Client: The target is a surface-adhesin protein E-like domain-containing protein from Aquaspirillaceae, possibly just one domain of it. Its site is a face of strands bordered by loops.

The target sequence is: MRRLALLSLSLLATAPAFAAPDWVVYQRGSLTTLAVDHNSVRTEKNNLLRFEHEERYSQQQRDPQLKISFHTRRMLVIGDCLQRRYAFASIDLFDQAGKSVYHSLFPLQDFQWKFQPAPDGSMGAGMLDVVCKLAPAQP

The starting minibinder, 79 residues long, is: MEKITVESYLVYIRLNLRYSFLAKGGPDMSPEEQEAFLKEHYPETAREFRRIVEENGEDPDEKEPLLRELFDNFLKNVQ

Consultant: The binder lays its first helix across that face. Structures and binding effects here are model predictions, and experiments might disagree.

Client: Does the S8->D/I52->V mutant hold the target more tightly?

Consultant: Seemingly yes; predicted binding is far stronger. In helix 1, S8 hydrogen-bonds to target S104, while D8 also reaches Y102, plausibly because a carboxylate can accept bonds from both hydroxyls. Position 52, in helix 2, makes no lasting contact either way. The pose also shifts, so credit is uncertain. Both swaps enter the working design.

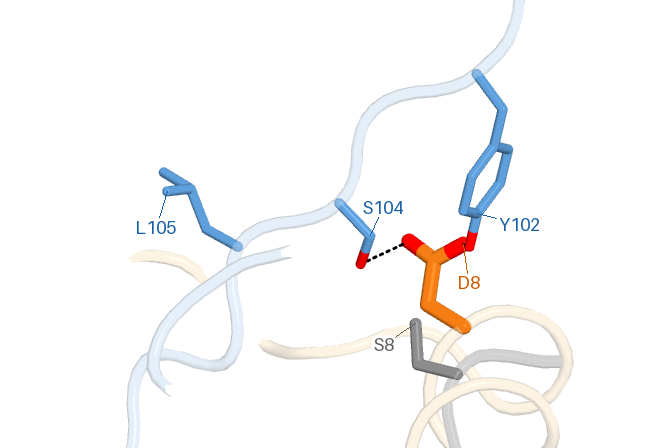
S8->D beside target Y102, S104 and L105, with the old side chain gray, the new orange and target residues blue. Dashes in these pictures mark polar contacts in a single prediction; only those that persist from model to model count as bonds in the text.

Client: What does L15->F/S20->Q do to binding?

Consultant: It greatly weakens predicted binding. Binder L15 nestles against target M75, F88 and F106, whereas F15 meets R73 and I91, suggesting the ring fits that hydrophobic patch poorly. Binder position 20 loses its backbone hydrogen bond to target Q116.

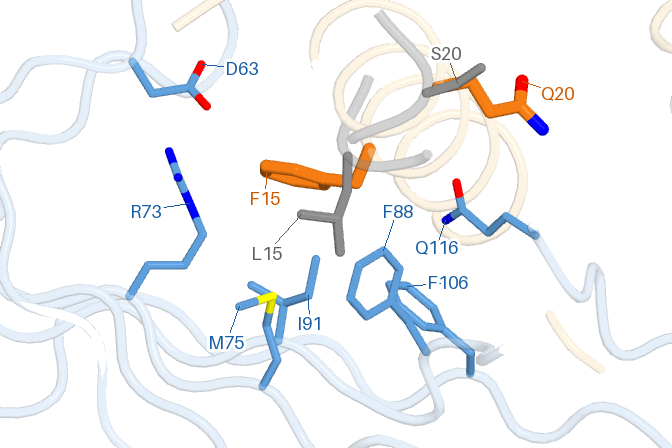
L15->F/S20->Q with target R73, M75, F88, I91, F106 and Q116.

Client: Does Y12->Q/R18->Q favour binding or disfavour it?

Consultant: Neither, the predictions suggest. Binder Q12 keeps target F106 but loses L108 and K114. Binder Q18 gives up a salt bridge to target E55, yet replaces a like-charge encounter with R73 by a hydrogen bond, perhaps compensating. The working design stays.

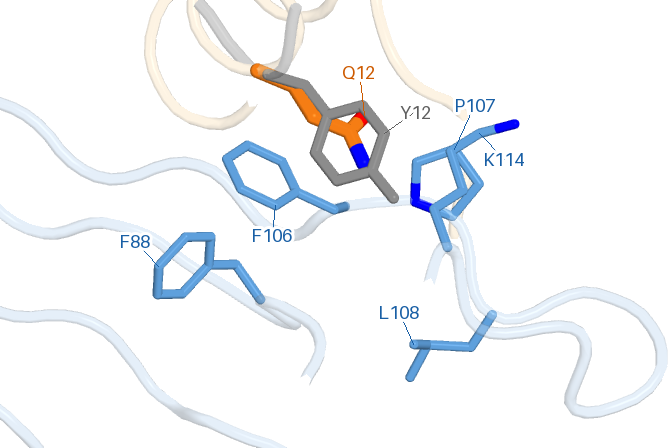
Y12->Q with target F88, F106, L108 and K114.

Client: Does L15->V/Y19->H tighten the hold?

Consultant: Seemingly not; the modelled grip stays similar, and neither swap is kept. Binder V15 still touches target M75 and F88. Binder H19 trades tyrosine's hydrogen bonds to target H53 and E55 for one to Y86, so another polar ring may serve here.

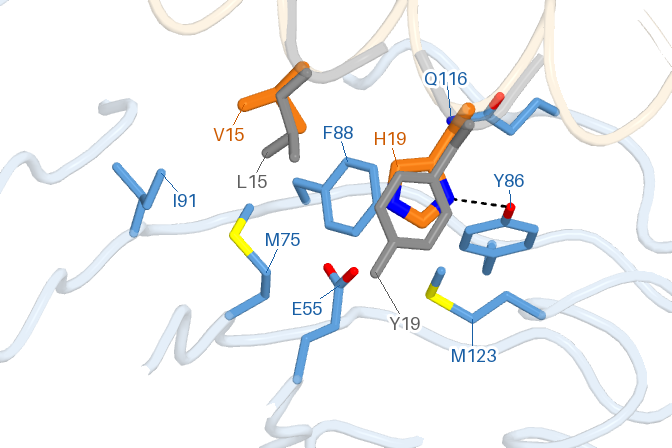
L15->V/Y19->H with target E55, M75, Y86 and F88.

Client: What does I4->W/Y12->T do?

Consultant: Computed binding drops sharply, and the pose shifts. In the binder's opening loop, W4 keeps target F106 but exchanges P107 for L108. Binder T12 merely grazes target F88 and I91, probably too short to reach tyrosine's partners.

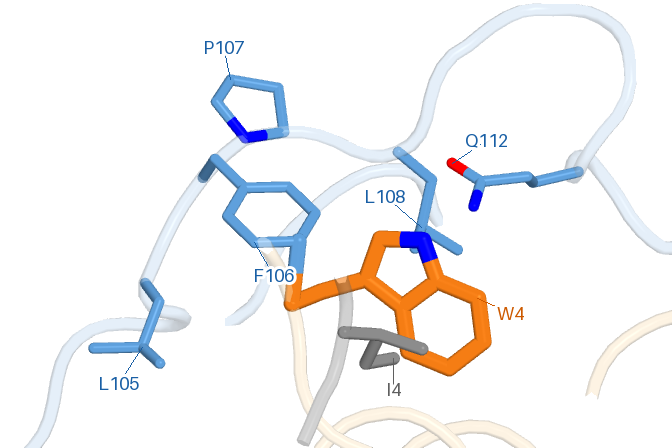
I4->W with target F106, P107 and L108.

Client: Is R51->K/L70->Y favourable or unfavourable?

Consultant: Unfavourable, as modelled. Binder position 51 loses a faint contact with target Q112. In helix 3, Y70 adds a hydrogen bond to target Q65, but binder Y19 loses target H53 and Y86, which may outweigh it.

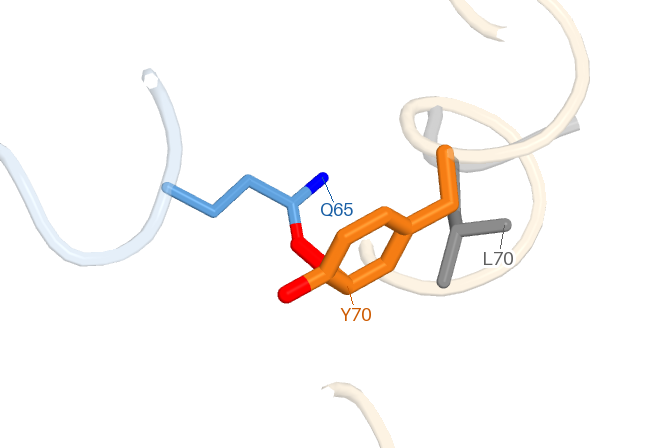
L70->Y with target Q65.

Client: Does the E7->Q/R14->T mutant grip more tightly?

Consultant: Seemingly yes; predicted binding improves, and both swaps join the working design. Binder position 7 rests against target L66 as before, while T14 abandons a salt bridge to target D63 and only brushes Q65. These contacts don't explain the gain.

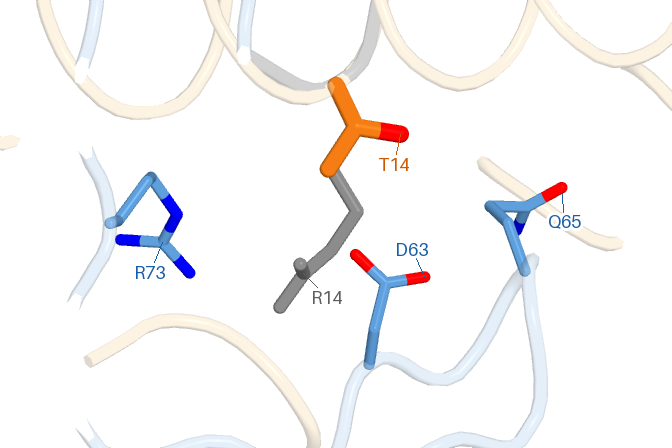
R14->T with target D63, Q65 and R73.

Client: What happens to binding with L15->I/Y19->I?

Consultant: It is predicted to weaken greatly. No reliable pose emerges, so the new contacts are unknown. Isoleucine's side chain cannot reproduce binder Y19's hydrogen bonds to target H53 and E55, which may contribute.

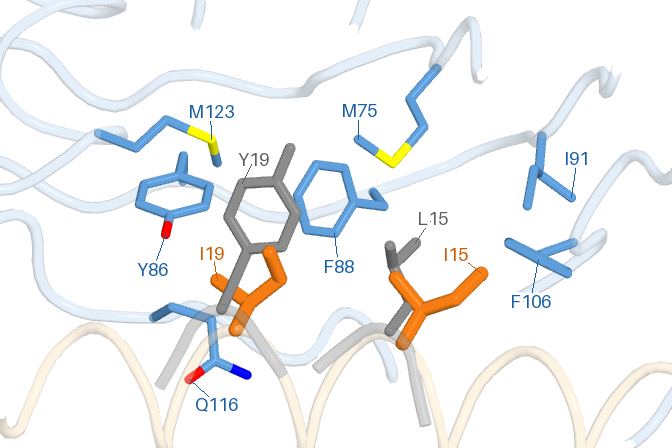
L15->I/Y19->I with target M75, Y86, F88 and M123.

Client: Does L15->I/Y19->F help or hinder?

Consultant: It hinders modelled binding severely. Binder I15 keeps leucine's partners and adds target I91, which binder V11 loses. F19 retains most of tyrosine's packing but cannot hydrogen-bond to target H53 and E55, making the missing hydroxyl a suspect.

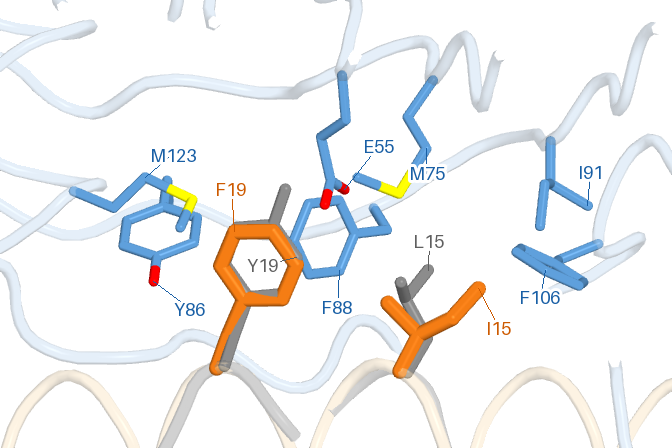
L15->I/Y19->F with target E55, M75, F88 and I91.

Client: Does D8->N/L15->F give a firmer hold?

Consultant: Seemingly not; the computed grip loosens greatly. Binder N8 loses the hydrogen bonds to target Y102 and S104, and F15 again leaves leucine's patch for target R73 and I91. Either could be responsible.

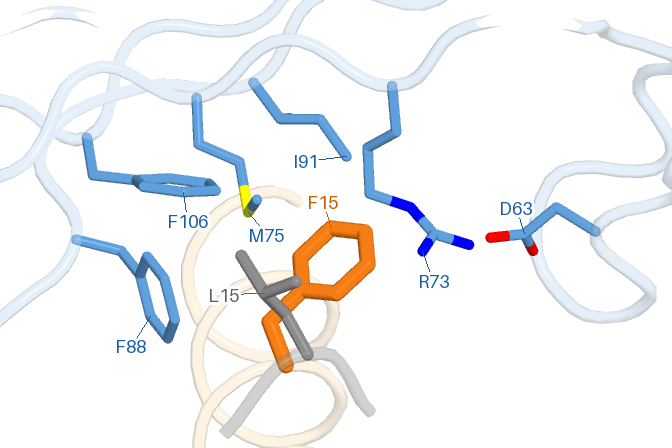
L15->F with target R73, M75, F88, I91 and F106.

Client: How does L10->H/E48->V affect binding?

Consultant: It weakens it, by prediction. Binder H10 turns a glancing contact with target Q65 into a hydrogen bond. In helix 2, V48 touches target F111 but forfeits glutamate's salt bridge to K114, possibly the more valuable interaction.

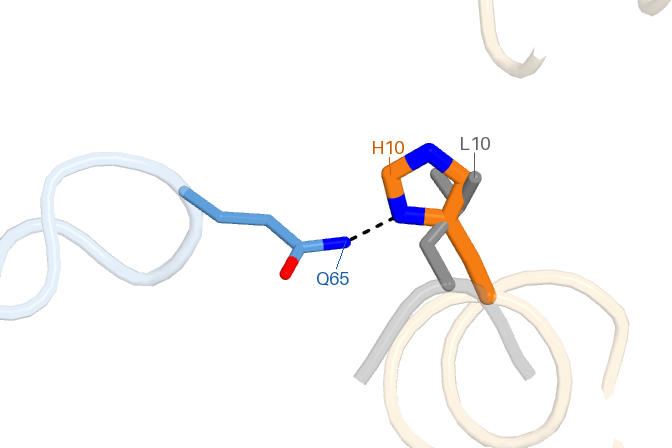
L10->H with target Q65.

Client: Does Y19->F/L70->F favour binding or disfavour it?

Consultant: It strongly disfavours predicted binding. Binder F19 keeps target Y86, F88 and M123 but loses H53, E55 and M75, while binder F70 only skims target Q65. Suspicion again falls on the lost hydroxyl, though that swap is never made alone.

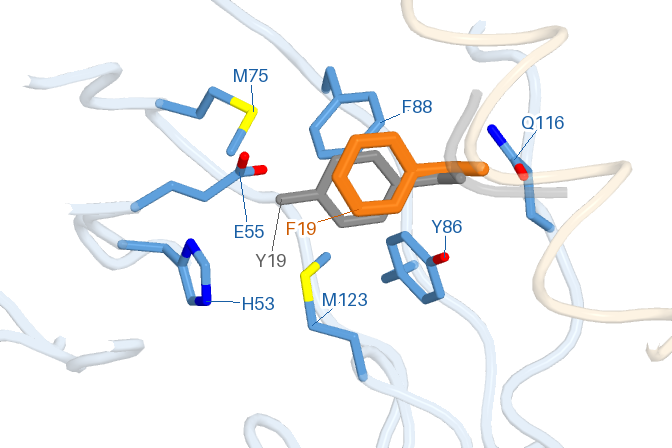
Y19->F with target H53, E55, M75, Y86 and F88.

Client: Does the Q7->E/V11->F mutant hold on better?

Consultant: Seemingly not; its modelled grip is far looser. Binder E7 leaves target L66. F11 keeps valine's target partners, L66, I91 and Y102, and adds F106, but binder D8 and Y19 lose contacts. The bulk may nudge the helix out of place.

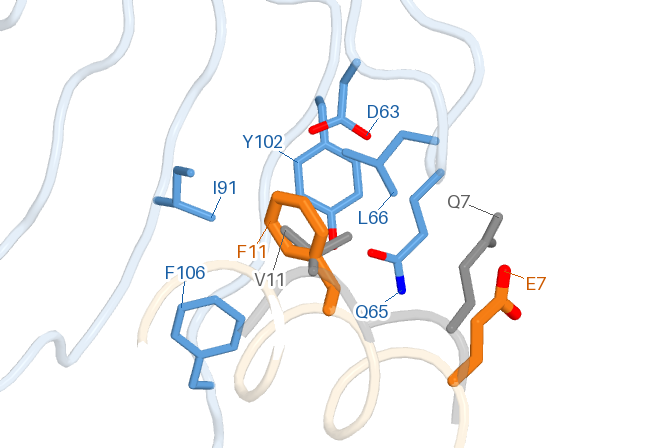
Q7->E/V11->F with target L66, I91, Y102 and F106.

Client: What does Q7->K/L15->M do to binding?

Consultant: It is expected to weaken it. Binder K7 still meets target L66, and M15 adds target I91 to leucine's partners. However, binder Y19 loses target H53 and Y86 while bonding to R73, so the longer methionine may disturb its neighbour.

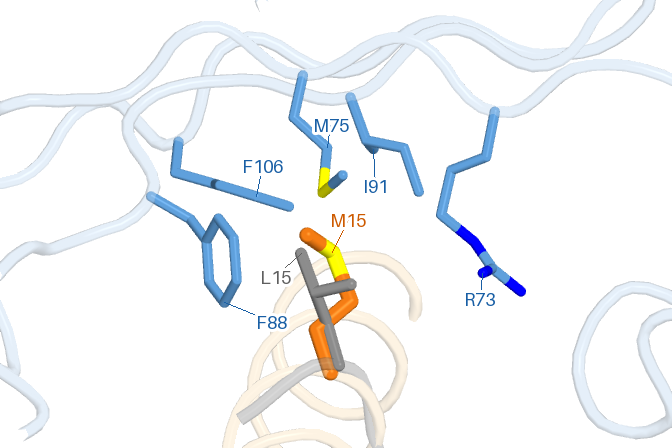
L15->M with target M75, F88, I91 and F106.

Client: Does D8->A/N77->Q work for binding or against it?

Consultant: Heavily against, in the predictions. Binder A8 cannot hydrogen-bond through its side chain to target Y102 and S104, and Q77, in helix 3, loses target P64. The pose shifts, consistent with D8 acting as an anchor.

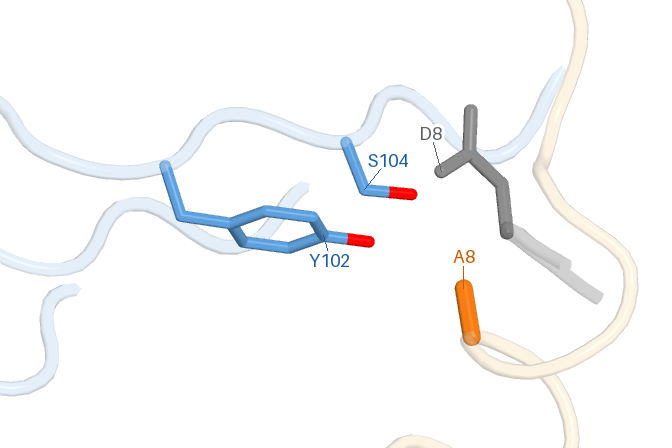
D8->A with target Y102 and S104.

Client: Is the hold tighter with I4->L/L70->F?

Consultant: Seemingly not; it is computed to be much looser. Binder L4 keeps target F106 but loses P107, while position 70 stays against target Q65. Binder D8 and Y12 also lose hydrogen bonds, so modest shape changes may spread along the interface.

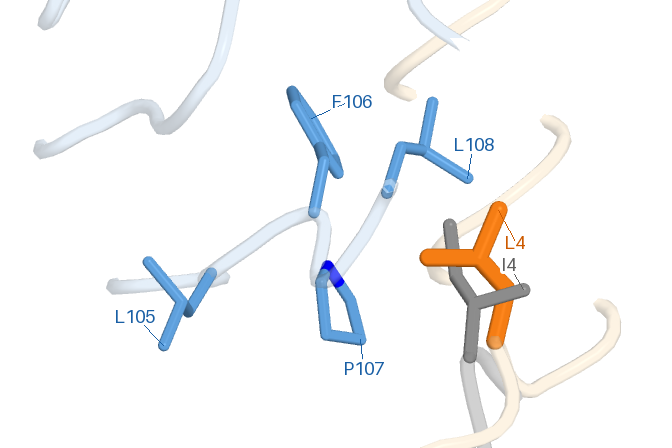
I4->L with target F106, P107 and L108.

Client: What is the effect of Y12->M/L15->I?

Consultant: Predicted binding weakens. Binder M12 retains only target F106, losing F88, L108 and a hydrogen bond to the K114 backbone. Binder I15 keeps target F88 but trades M75 and F106 for I91. Being hydrophobic is apparently not enough.

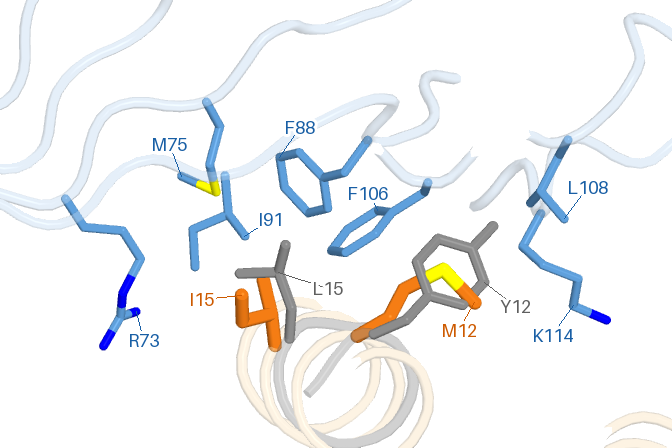
Y12->M/L15->I with target M75, F88, F106, L108 and K114.

Client: Does E2->S/A23->L favour binding or disfavour it?

Consultant: It strongly disfavours modelled binding. Binder position 2 loses a marginal touch on target P107. Binder L23 adds target P117 to alanine's contact with P119, but binder V11, L15 and Y19 all lose contacts, as if the larger side chain props the helix away.

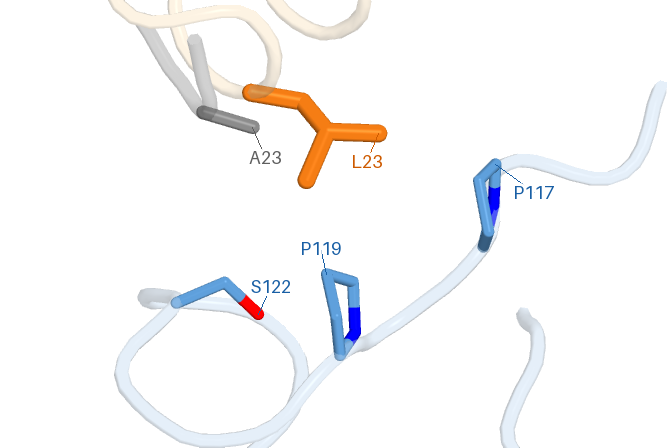
A23->L with target P117, P119 and S122.

Client: Does the V11->T/E44->Y mutant hold on more tightly?

Consultant: Seemingly not; its predicted grip loosens. Binder T11 hydrogen-bonds to target Y102 but loses L66, perhaps because a hydroxyl suits that greasy neighbour poorly. In helix 2, position 44 loses its slight contact with target K114.

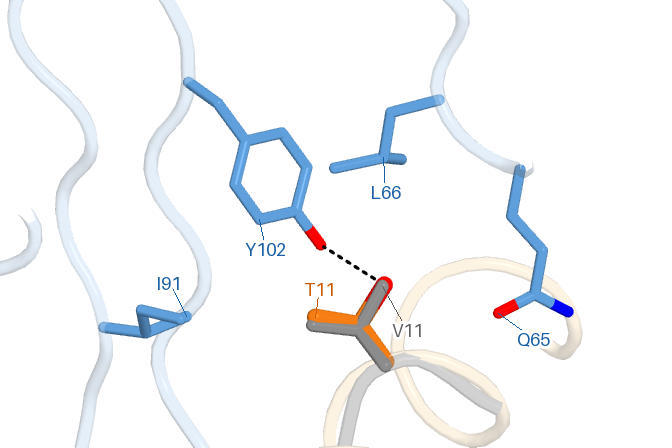
V11->T with target L66, I91 and Y102.

Client: Which design comes out best overall?

Consultant: The working design carrying E7->Q/S8->D/R14->T/I52->V. It is predicted to bind far better than the start, with a confidently modelled interface.

Its sequence is: MEKITVQDYLVYITLNLRYSFLAKGGPDMSPEEQEAFLKEHYPETAREFRRVVEENGEDPDEKEPLLRELFDNFLKNVQ

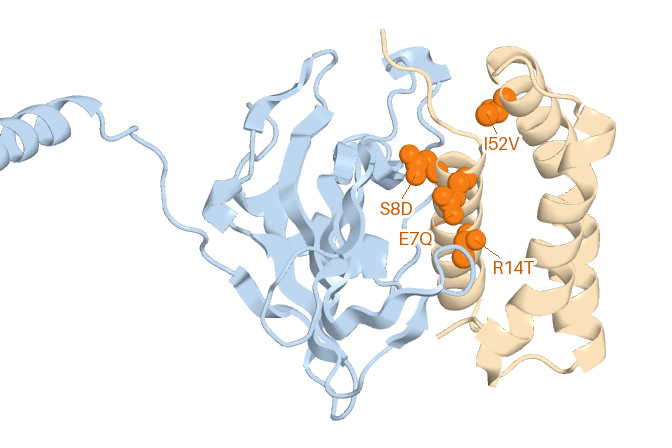
The final complex, target pale blue and binder pale orange, with side chains that differ from the start as orange spheres.

Client: So what does this target want from a binder?

Consultant: Because swaps come in pairs, preferences at single positions are inferences. The predictions favour a first helix with a snug hydrophobic centre between polar anchors. One anchor is aspartate at binder position 8, bonding to target Y102 and S104. The other is a hydrogen-bonding ring at 19: tyrosine reaches target H53 and E55, and histidine is tolerated alongside V15. Between them, valine at 11 and leucine at 15 cover target L66, I91, M75, F88 and F106.

Around that core, the predictions favour keeping binder I4, Y12, a small A23, L70, and E48 opposite target K114, although glutamines at 12 and 18 are tolerated together. They also prefer the neutral binder pair Q7 and T14. They disfavour extra bulk at 11, 15 and 23, and side chains that cannot hydrogen-bond at 8 or 19. Above all, they argue against buying a new contact at the cost of those already holding the first helix in place.